Nanobody substitutions against a mycobacterial sigma factor domain protein

The target was an RNA polymerase sigma factor 70 region 4 type 2 domain-containing protein from Mycobacteriaceae.

Target sequence: MSAFDDAALRYEAALRRLPDAHSLALRLRGAGVADEVICQYLQIEPEGLDSVLELARQKLDAELQKFPKP

Starting nanobody, numbered sequentially along its chain: QVQLVESGGGLVQAGGSLRLSCAASGITIELYAMAWYRQDPGKQRALVARIDIGGSTTYDDSVKGRFTISRDNAKNTVHLQMNSLKPEDTAVYYCNAEDIFTKQNYWGQGTQVTVSS

Here is the predicted structure of the unmutated complex.
């Protein structure tokens, strides 16, 4: 298992522990989806996207710290 | 507190080699695109090499075949192997980390590389 596969497993496990909206925001941004489309899926105003992503990223970091690095 | 610390710079003769290292703390680099930039006095920082989270690399045309970027997520480090150095490579080299989700960027303090003819 490569270091990238181990990182993907940690990342997926951490995402599954987040609220669904935060997990969706991160998954869409990571897939390169345009911000306008992300806002449509989340049903939020464009001005709110950065705050949602920042909060979701902080929660992802907190969950990642619960997993040992590969 | 996020910190990127560069090392491995110095004075080297043309044709020589240097290996730059970037040690990260306060972040785990596995979800960051990592890059090396360089800056001549009075100019903007210019991309030298970039490595994405999947290991895909991009190089400025002037360094292709001579420089190699690599990442070690387990050690939380990034390296730039610089071979066949030229006086034109003289610059301050900066390590950069870009969060792939928020697009937040972090920068190191830089390390001087001087290539003498």
């Amino acid at each position: 298992m490569s270091a990238f596969d181990d990182a993907a497993l940690r990342y997926e496990a951490a995402l599954r522990r987040l609220p669904d909206a935060h997990s969706l925001a991160l998954r869409l941004r990571g897939a390169g989806v345009a911000d306008e489309v992300i806002c449509q899926y989340l049903q939020i105003e464009p001005e709110g996207l950065d705050s949602v992503l920042e909060l979701a990223r902080q929660k992802l970091d907190a969950e990642l710290q619960k997993f040992p690095k590969p | 507190q996020v910190q990127l610390v560069e090392s491995g710079g110095g004075l080297v003769q043309a044709g020589g080699s240097l290996r730059l290292s970037c040690a990260a703390s306060g972040i785990t680099i596995e979800l960051y695109a990592m890059a090396w930039y360089r800056q001549d006095p009075g100019k903007q920082r210019a991309l030298v090499a970039r490595i994405d989270i999947g290991g895909s690399t991009t190089y400025d045309d002037s360094v292709k075949g001579r420089f190699t970027i690599s990442r070690d997520n387990a050690k939380n480090t990034v390296h730039l192997q610089m071979n066949s150095l030229k006086p034109e490579d003289t610059a301050v080299y900066y390590c950069n980390a870009e969060d792939i989700f928020t697009k937040q960027n972090y920068w190191g303090q830089g390390t001087q590389v001087t290539v003498s003819s």

All structures and changes in binding described here were computed, and none was measured.

The first step, Y32P in the binder's CDR1 loop with I100L in CDR3, was predicted to be harmful. Y32 had only grazed target R57, and I100 target R29. The variant could not be placed reliably on the target. Proline may have distorted CDR1, but the two substitutions could not be judged separately, and the starting design remained the parent.

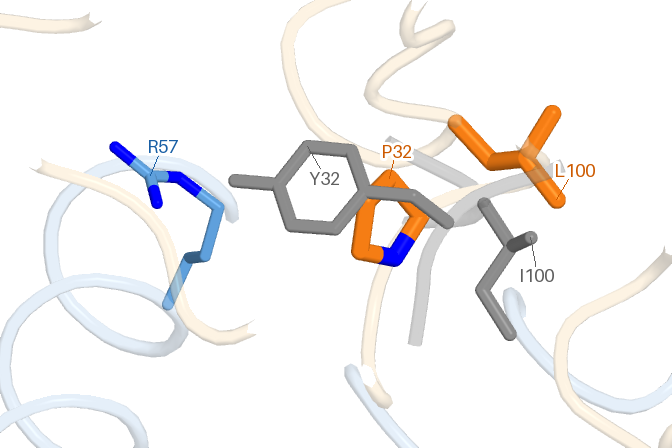
Y32P and I100L are shown with target R57, with old side chains gray, new ones orange and target residues blue. Dashes in these pictures mark polar contacts in a single prediction; some don't hold up in repeat predictions, and the text doesn't count them.

T28Y in CDR1 with T102Q in CDR3 underperformed in silico. T28 had rested against target K69 and T102 against target R57. Both replacements were longer and lacked threonine's branching near the backbone, but no dependable model showed which mattered. Neither was kept.

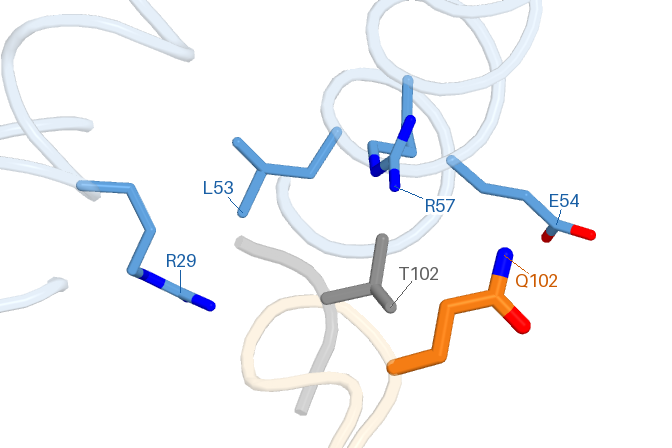
T102Q is overlaid on the parent's pose beside target R29, L53, E54 and R57.

K103R in CDR3 was predicted to be beneficial and became the parent. Lysine had scarcely reached target R29, whereas arginine lay against it. Although both residues are positive, their flat guanidinium groups can stack, so the added contact plausibly outweighed the repulsion.

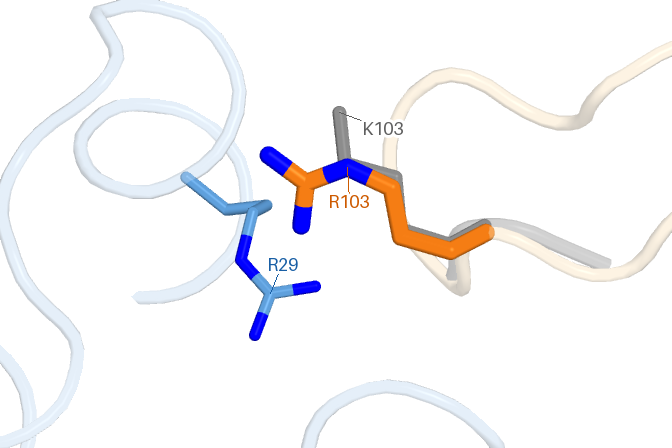
K103R is shown beside target R29.

For G54A in CDR2 with F101L in CDR3, the predicted effect was strongly negative. G54 had merely brushed target F4, but F101 had nestled among target Y11, L26, R29, G30, R57 and L60, with a backbone hydrogen bond to R29. Leucine may have filled this pocket less well than a broad ring, although the variant's placement was uncertain and alanine could have contributed.

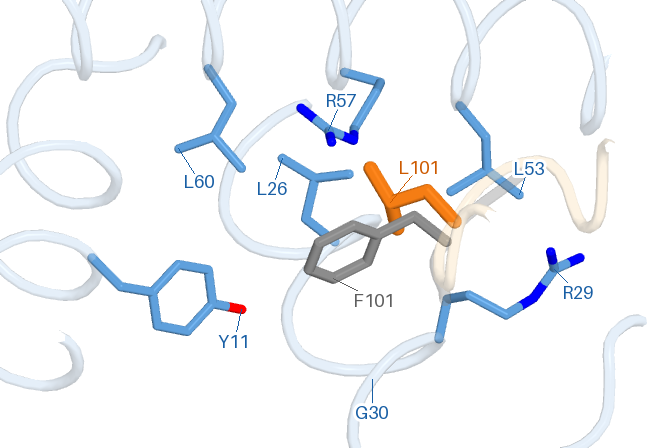
F101L is overlaid on the parent's pose among target Y11, L26, R29, G30, R57 and L60.

I53L in CDR2 with F101P was predicted to be highly deleterious. Binder I53 had made only glancing contact with target F4. Proline removed the aromatic ring at 101 and constrained a backbone that had bonded to target R29, making it the likelier cause, though no credible complex was available to check this.

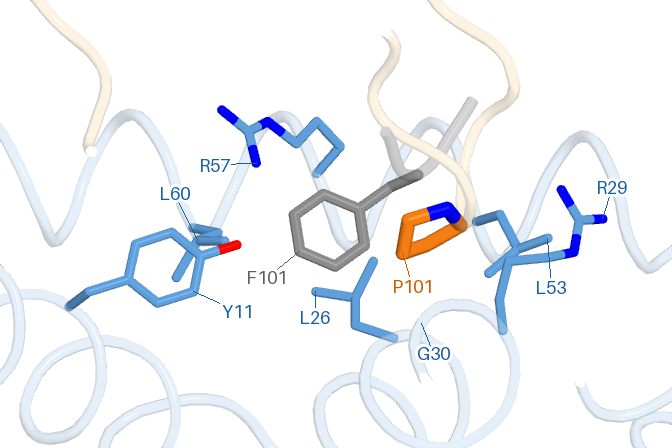
F101P is shown with target Y11, L26, R29, G30, R57 and L60.

L31I in CDR1 with R103G underperformed badly in silico. L31 had leaned on target Y11, R57 and L60, and R103 on target R29. Isoleucine moved a branch closer to the backbone, while glycine removed a side chain altogether. With the binding geometry unresolved, this step alone could not apportion the loss.

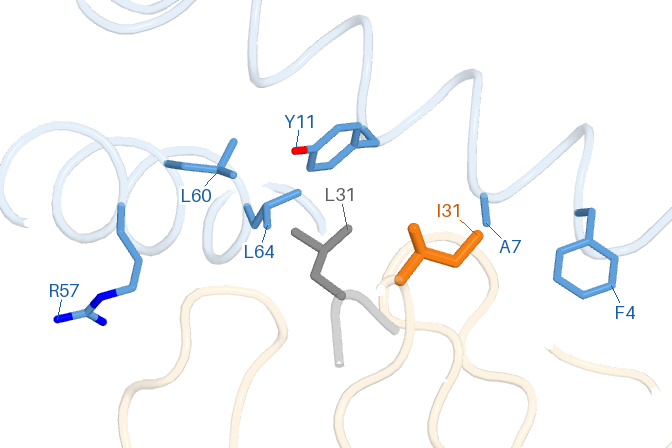
L31I is shown with target F4, A7, Y11, R57, L60 and L64.

Y32E with F101S had a negative predicted effect. Glutamate might in principle have paired with target R57, which Y32 had skimmed, but no reliable structure supported that. The small, polar serine was probably a poor replacement for a ring lying against target Y11, L26 and L60.

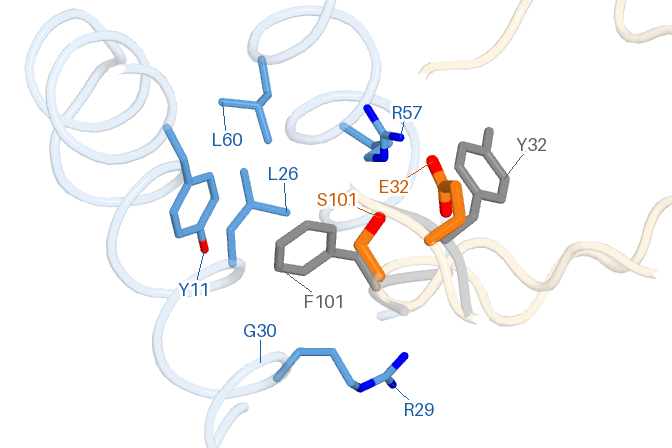
Y32E and F101S are overlaid on the parent's pose near target Y11, L26, R29, R57 and L60.

T28W with F101M was predicted to be very harmful. In this parent, T28 had only just reached target K69, while F101 occupied the pocket. Methionine is hydrophobic but flexible and ringless, so hydrophobicity alone may have been insufficient there. The bulky tryptophan was another possible cause, and the variant found no convincing position on the target.

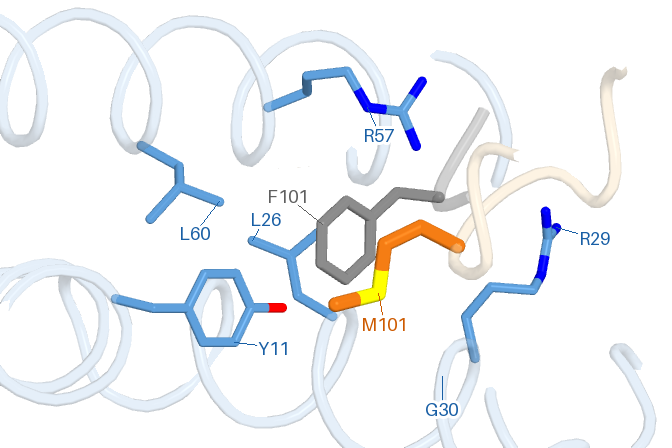
F101M is shown among target Y11, L26, R29, G30, R57 and L60.

I100R on its own underperformed in silico. Isoleucine's marginal contact with target R29 did little to explain the loss, and the new contacts were uncertain. An extra positive charge near that arginine, or a change in the shape of CDR3, might have been responsible.

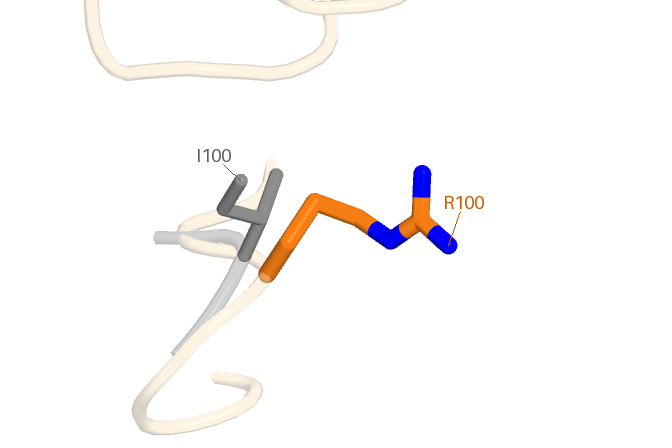
I100R is shown with no target residue close enough to be drawn.

F101Y was predicted to be neutral, and the parent kept phenylalanine. Tyrosine preserved the packing against target L26, R29, R57 and L60 and the backbone hydrogen bond to R29. It lost contact with target Y11 and G30, while binder E30 gained a salt bridge to target K69. This tolerance suggested that the pocket favored an aromatic ring, with no net gain from a hydroxyl.

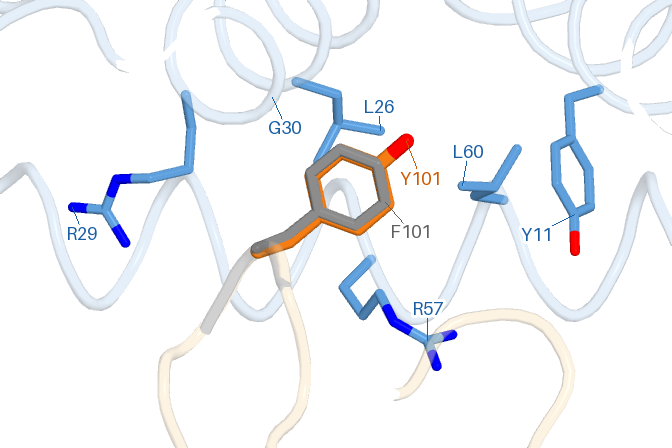
F101Y is shown among target Y11, L26, R29, G30, R57 and L60.

Pairing F101Y with R103E had a strongly negative predicted effect. Since tyrosine alone had been tolerated, glutamate was the likely cause, although the complex could not be modelled with confidence. An acid beside target R29 looks attractive on charge alone, but arginine's reach and flat surface apparently counted for more.

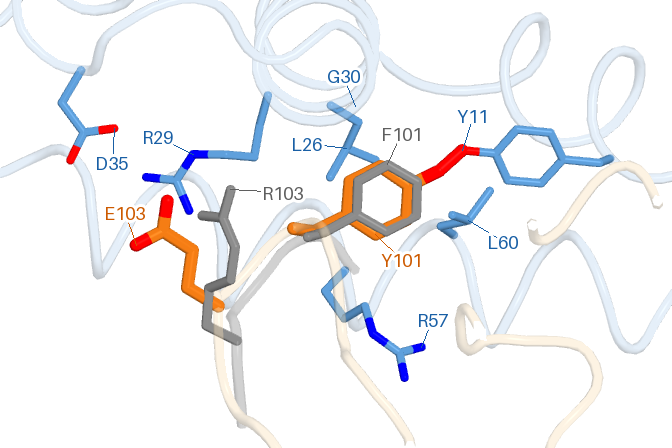
F101Y and R103E are shown with target Y11, L26, R29, D35, R57 and L60.

R103G alone was predicted to be highly deleterious. It removed the side chain that had lain against target R29, probably loosened the loop, and left no trustworthy placement. This substitution was therefore enough to account for the earlier loss with L31I, whose own effect remained unknown.

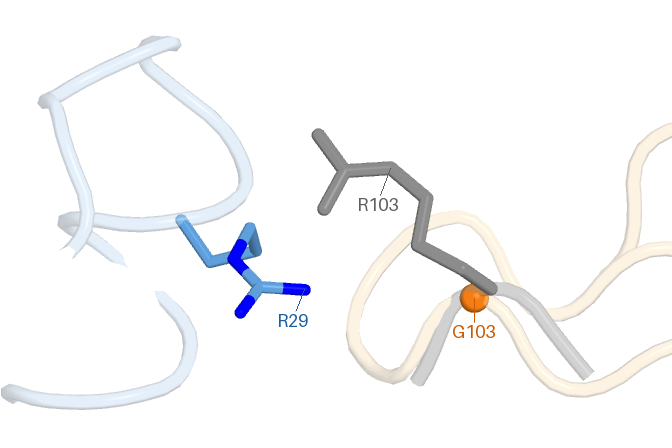
R103G is shown beside target R29.

E98D with R103K, both in CDR3, was predicted to be harmful. E98 had made no consistent contact with the target, and the variant's contacts were unresolved. Restoring lysine undid the earlier gain in packing on target R29, which fitted the view that positive charge alone was insufficient at 103, though E98D may also have mattered.

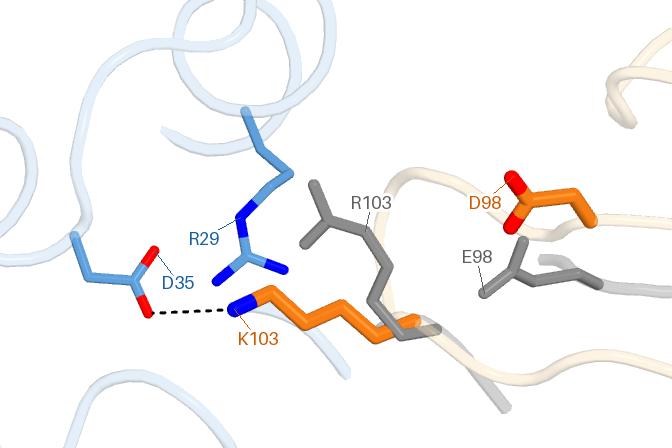
E98D and R103K are shown with target R29 and D35.

I53M with T102L outperformed the parent in silico, and both were carried forward alongside R103. Threonine had packed only against target R57, whereas leucine also reached target L53 and E54, plausibly covering more of that helix's nonpolar surface. Binder M53 made no steady contact, and F101 lost its contact with target L60. The contacts pointed toward L102, but neither substitution was tested alone.

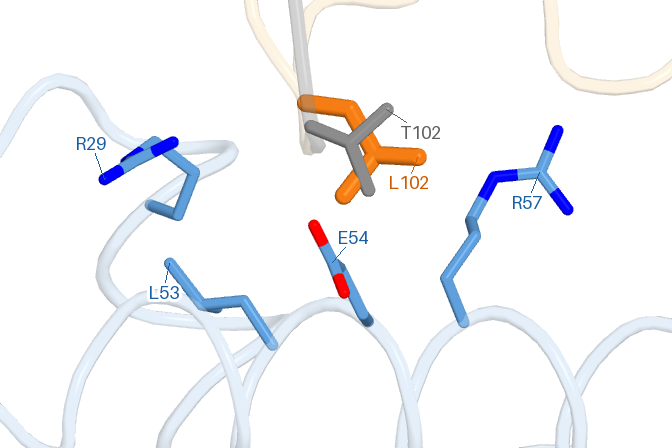
T102L is shown with target R29, L53, E54 and R57.

L102Y, made on this new parent, was predicted to be very harmful. Leucine had fitted against target L53, E54 and R57, while tyrosine yielded no well-defined complex. Its long, rigid ring may have been too large for the space beside the helix.

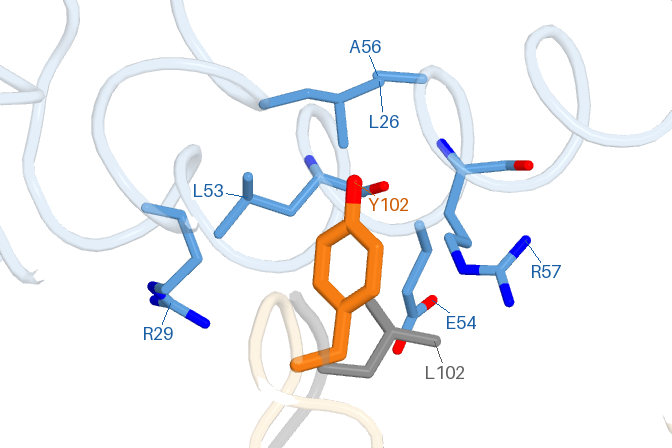
L102Y is overlaid on the parent's pose near target L26, R29, L53, E54, A56 and R57.

R103F underperformed by a wide margin in silico. In this parent, R103 both lay against target R29 and formed a salt bridge with target D35. Phenylalanine offered a flat face but no charge or side-chain hydrogen bonds. Its placement was uncertain, but the series suggested that this position needed arginine's shape and charge together.

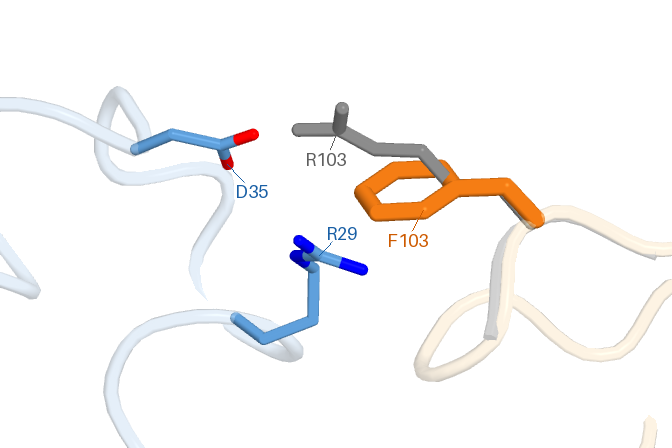
R103F is overlaid on the parent's pose beside target R29 and D35.

For G54S with L102G, the predicted effect was strongly negative. Glycine at 102 gave up the side chain that had covered target L53, E54 and R57, while serine added bulk near target F4. Lost packing was the simpler explanation, but without a reliable model a need for glycine at binder position 54 could not be excluded.

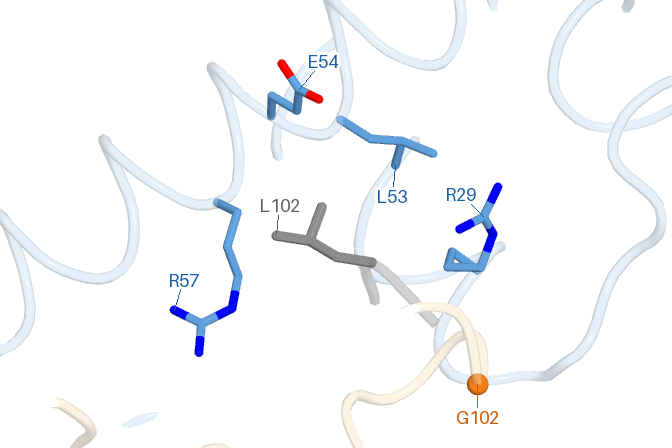
L102G is overlaid on the parent's pose beside target R29, L53, E54 and R57.

L31T in CDR1 with Q104K in CDR3 was predicted to be highly beneficial, and both were kept. Threonine exchanged leucine's packing on target Y11, R57, L60 and L64 for a hydrogen bond to R57. Binder E30 also gained packing against target R10, and binder Y32 against target R57, so the smaller residue may have let CDR1 settle closer. Q104 had made no steady contact, while lysine just reached target E54, where its charge could have helped. The gain could be credited only to the pair.

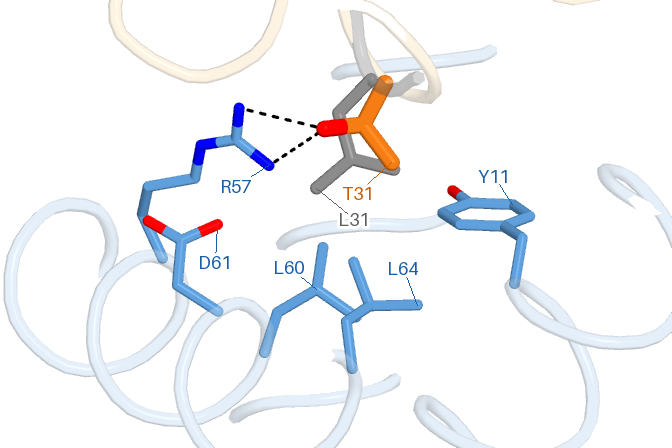
L31T is shown with target Y11, R57, L60, D61 and L64.

The best design overall carried L31T, I53M, T102L, K103R and Q104K. It far outperformed the start in silico, and its interface was predicted with moderate confidence.

Final sequence: QVQLVESGGGLVQAGGSLRLSCAASGITIETYAMAWYRQDPGKQRALVARIDMGGSTTYDDSVKGRFTISRDNAKNTVHLQMNSLKPEDTAVYYCNAEDIFLRKNYWGQGTQVTVSS

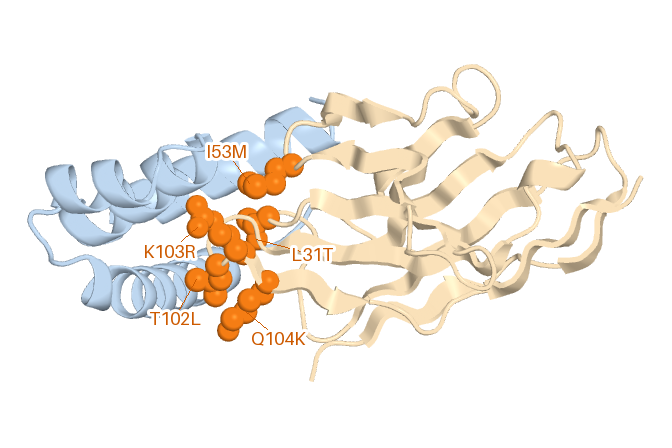
The final complex is shown with the target pale blue, the binder pale orange and side chains that differ from the start as orange spheres.

The predictions favored a binder anchored by CDR3, with an aromatic ring at 101 in the pocket around target L26, a medium-sized aliphatic residue such as leucine at 102 against target L53, E54 and R57, and arginine at 103 reaching target R29 and D35. In the best model, target R57 was also held by a salt bridge from binder D99 and hydrogen bonds from binder T31 and Y32. Around this core, binder E30 paired with target R10, binder I51 and R71 rested on target F4, and binder M53 now touched target Y11.

The predictions disfavored replacing arginine at 103, even with an acid or another flat side chain, as well as tyrosine at 102 and arginine at 100. Nonaromatic residues at 101, and glycine or glutamine at 102, also looked best avoided, although that evidence came only from paired substitutions.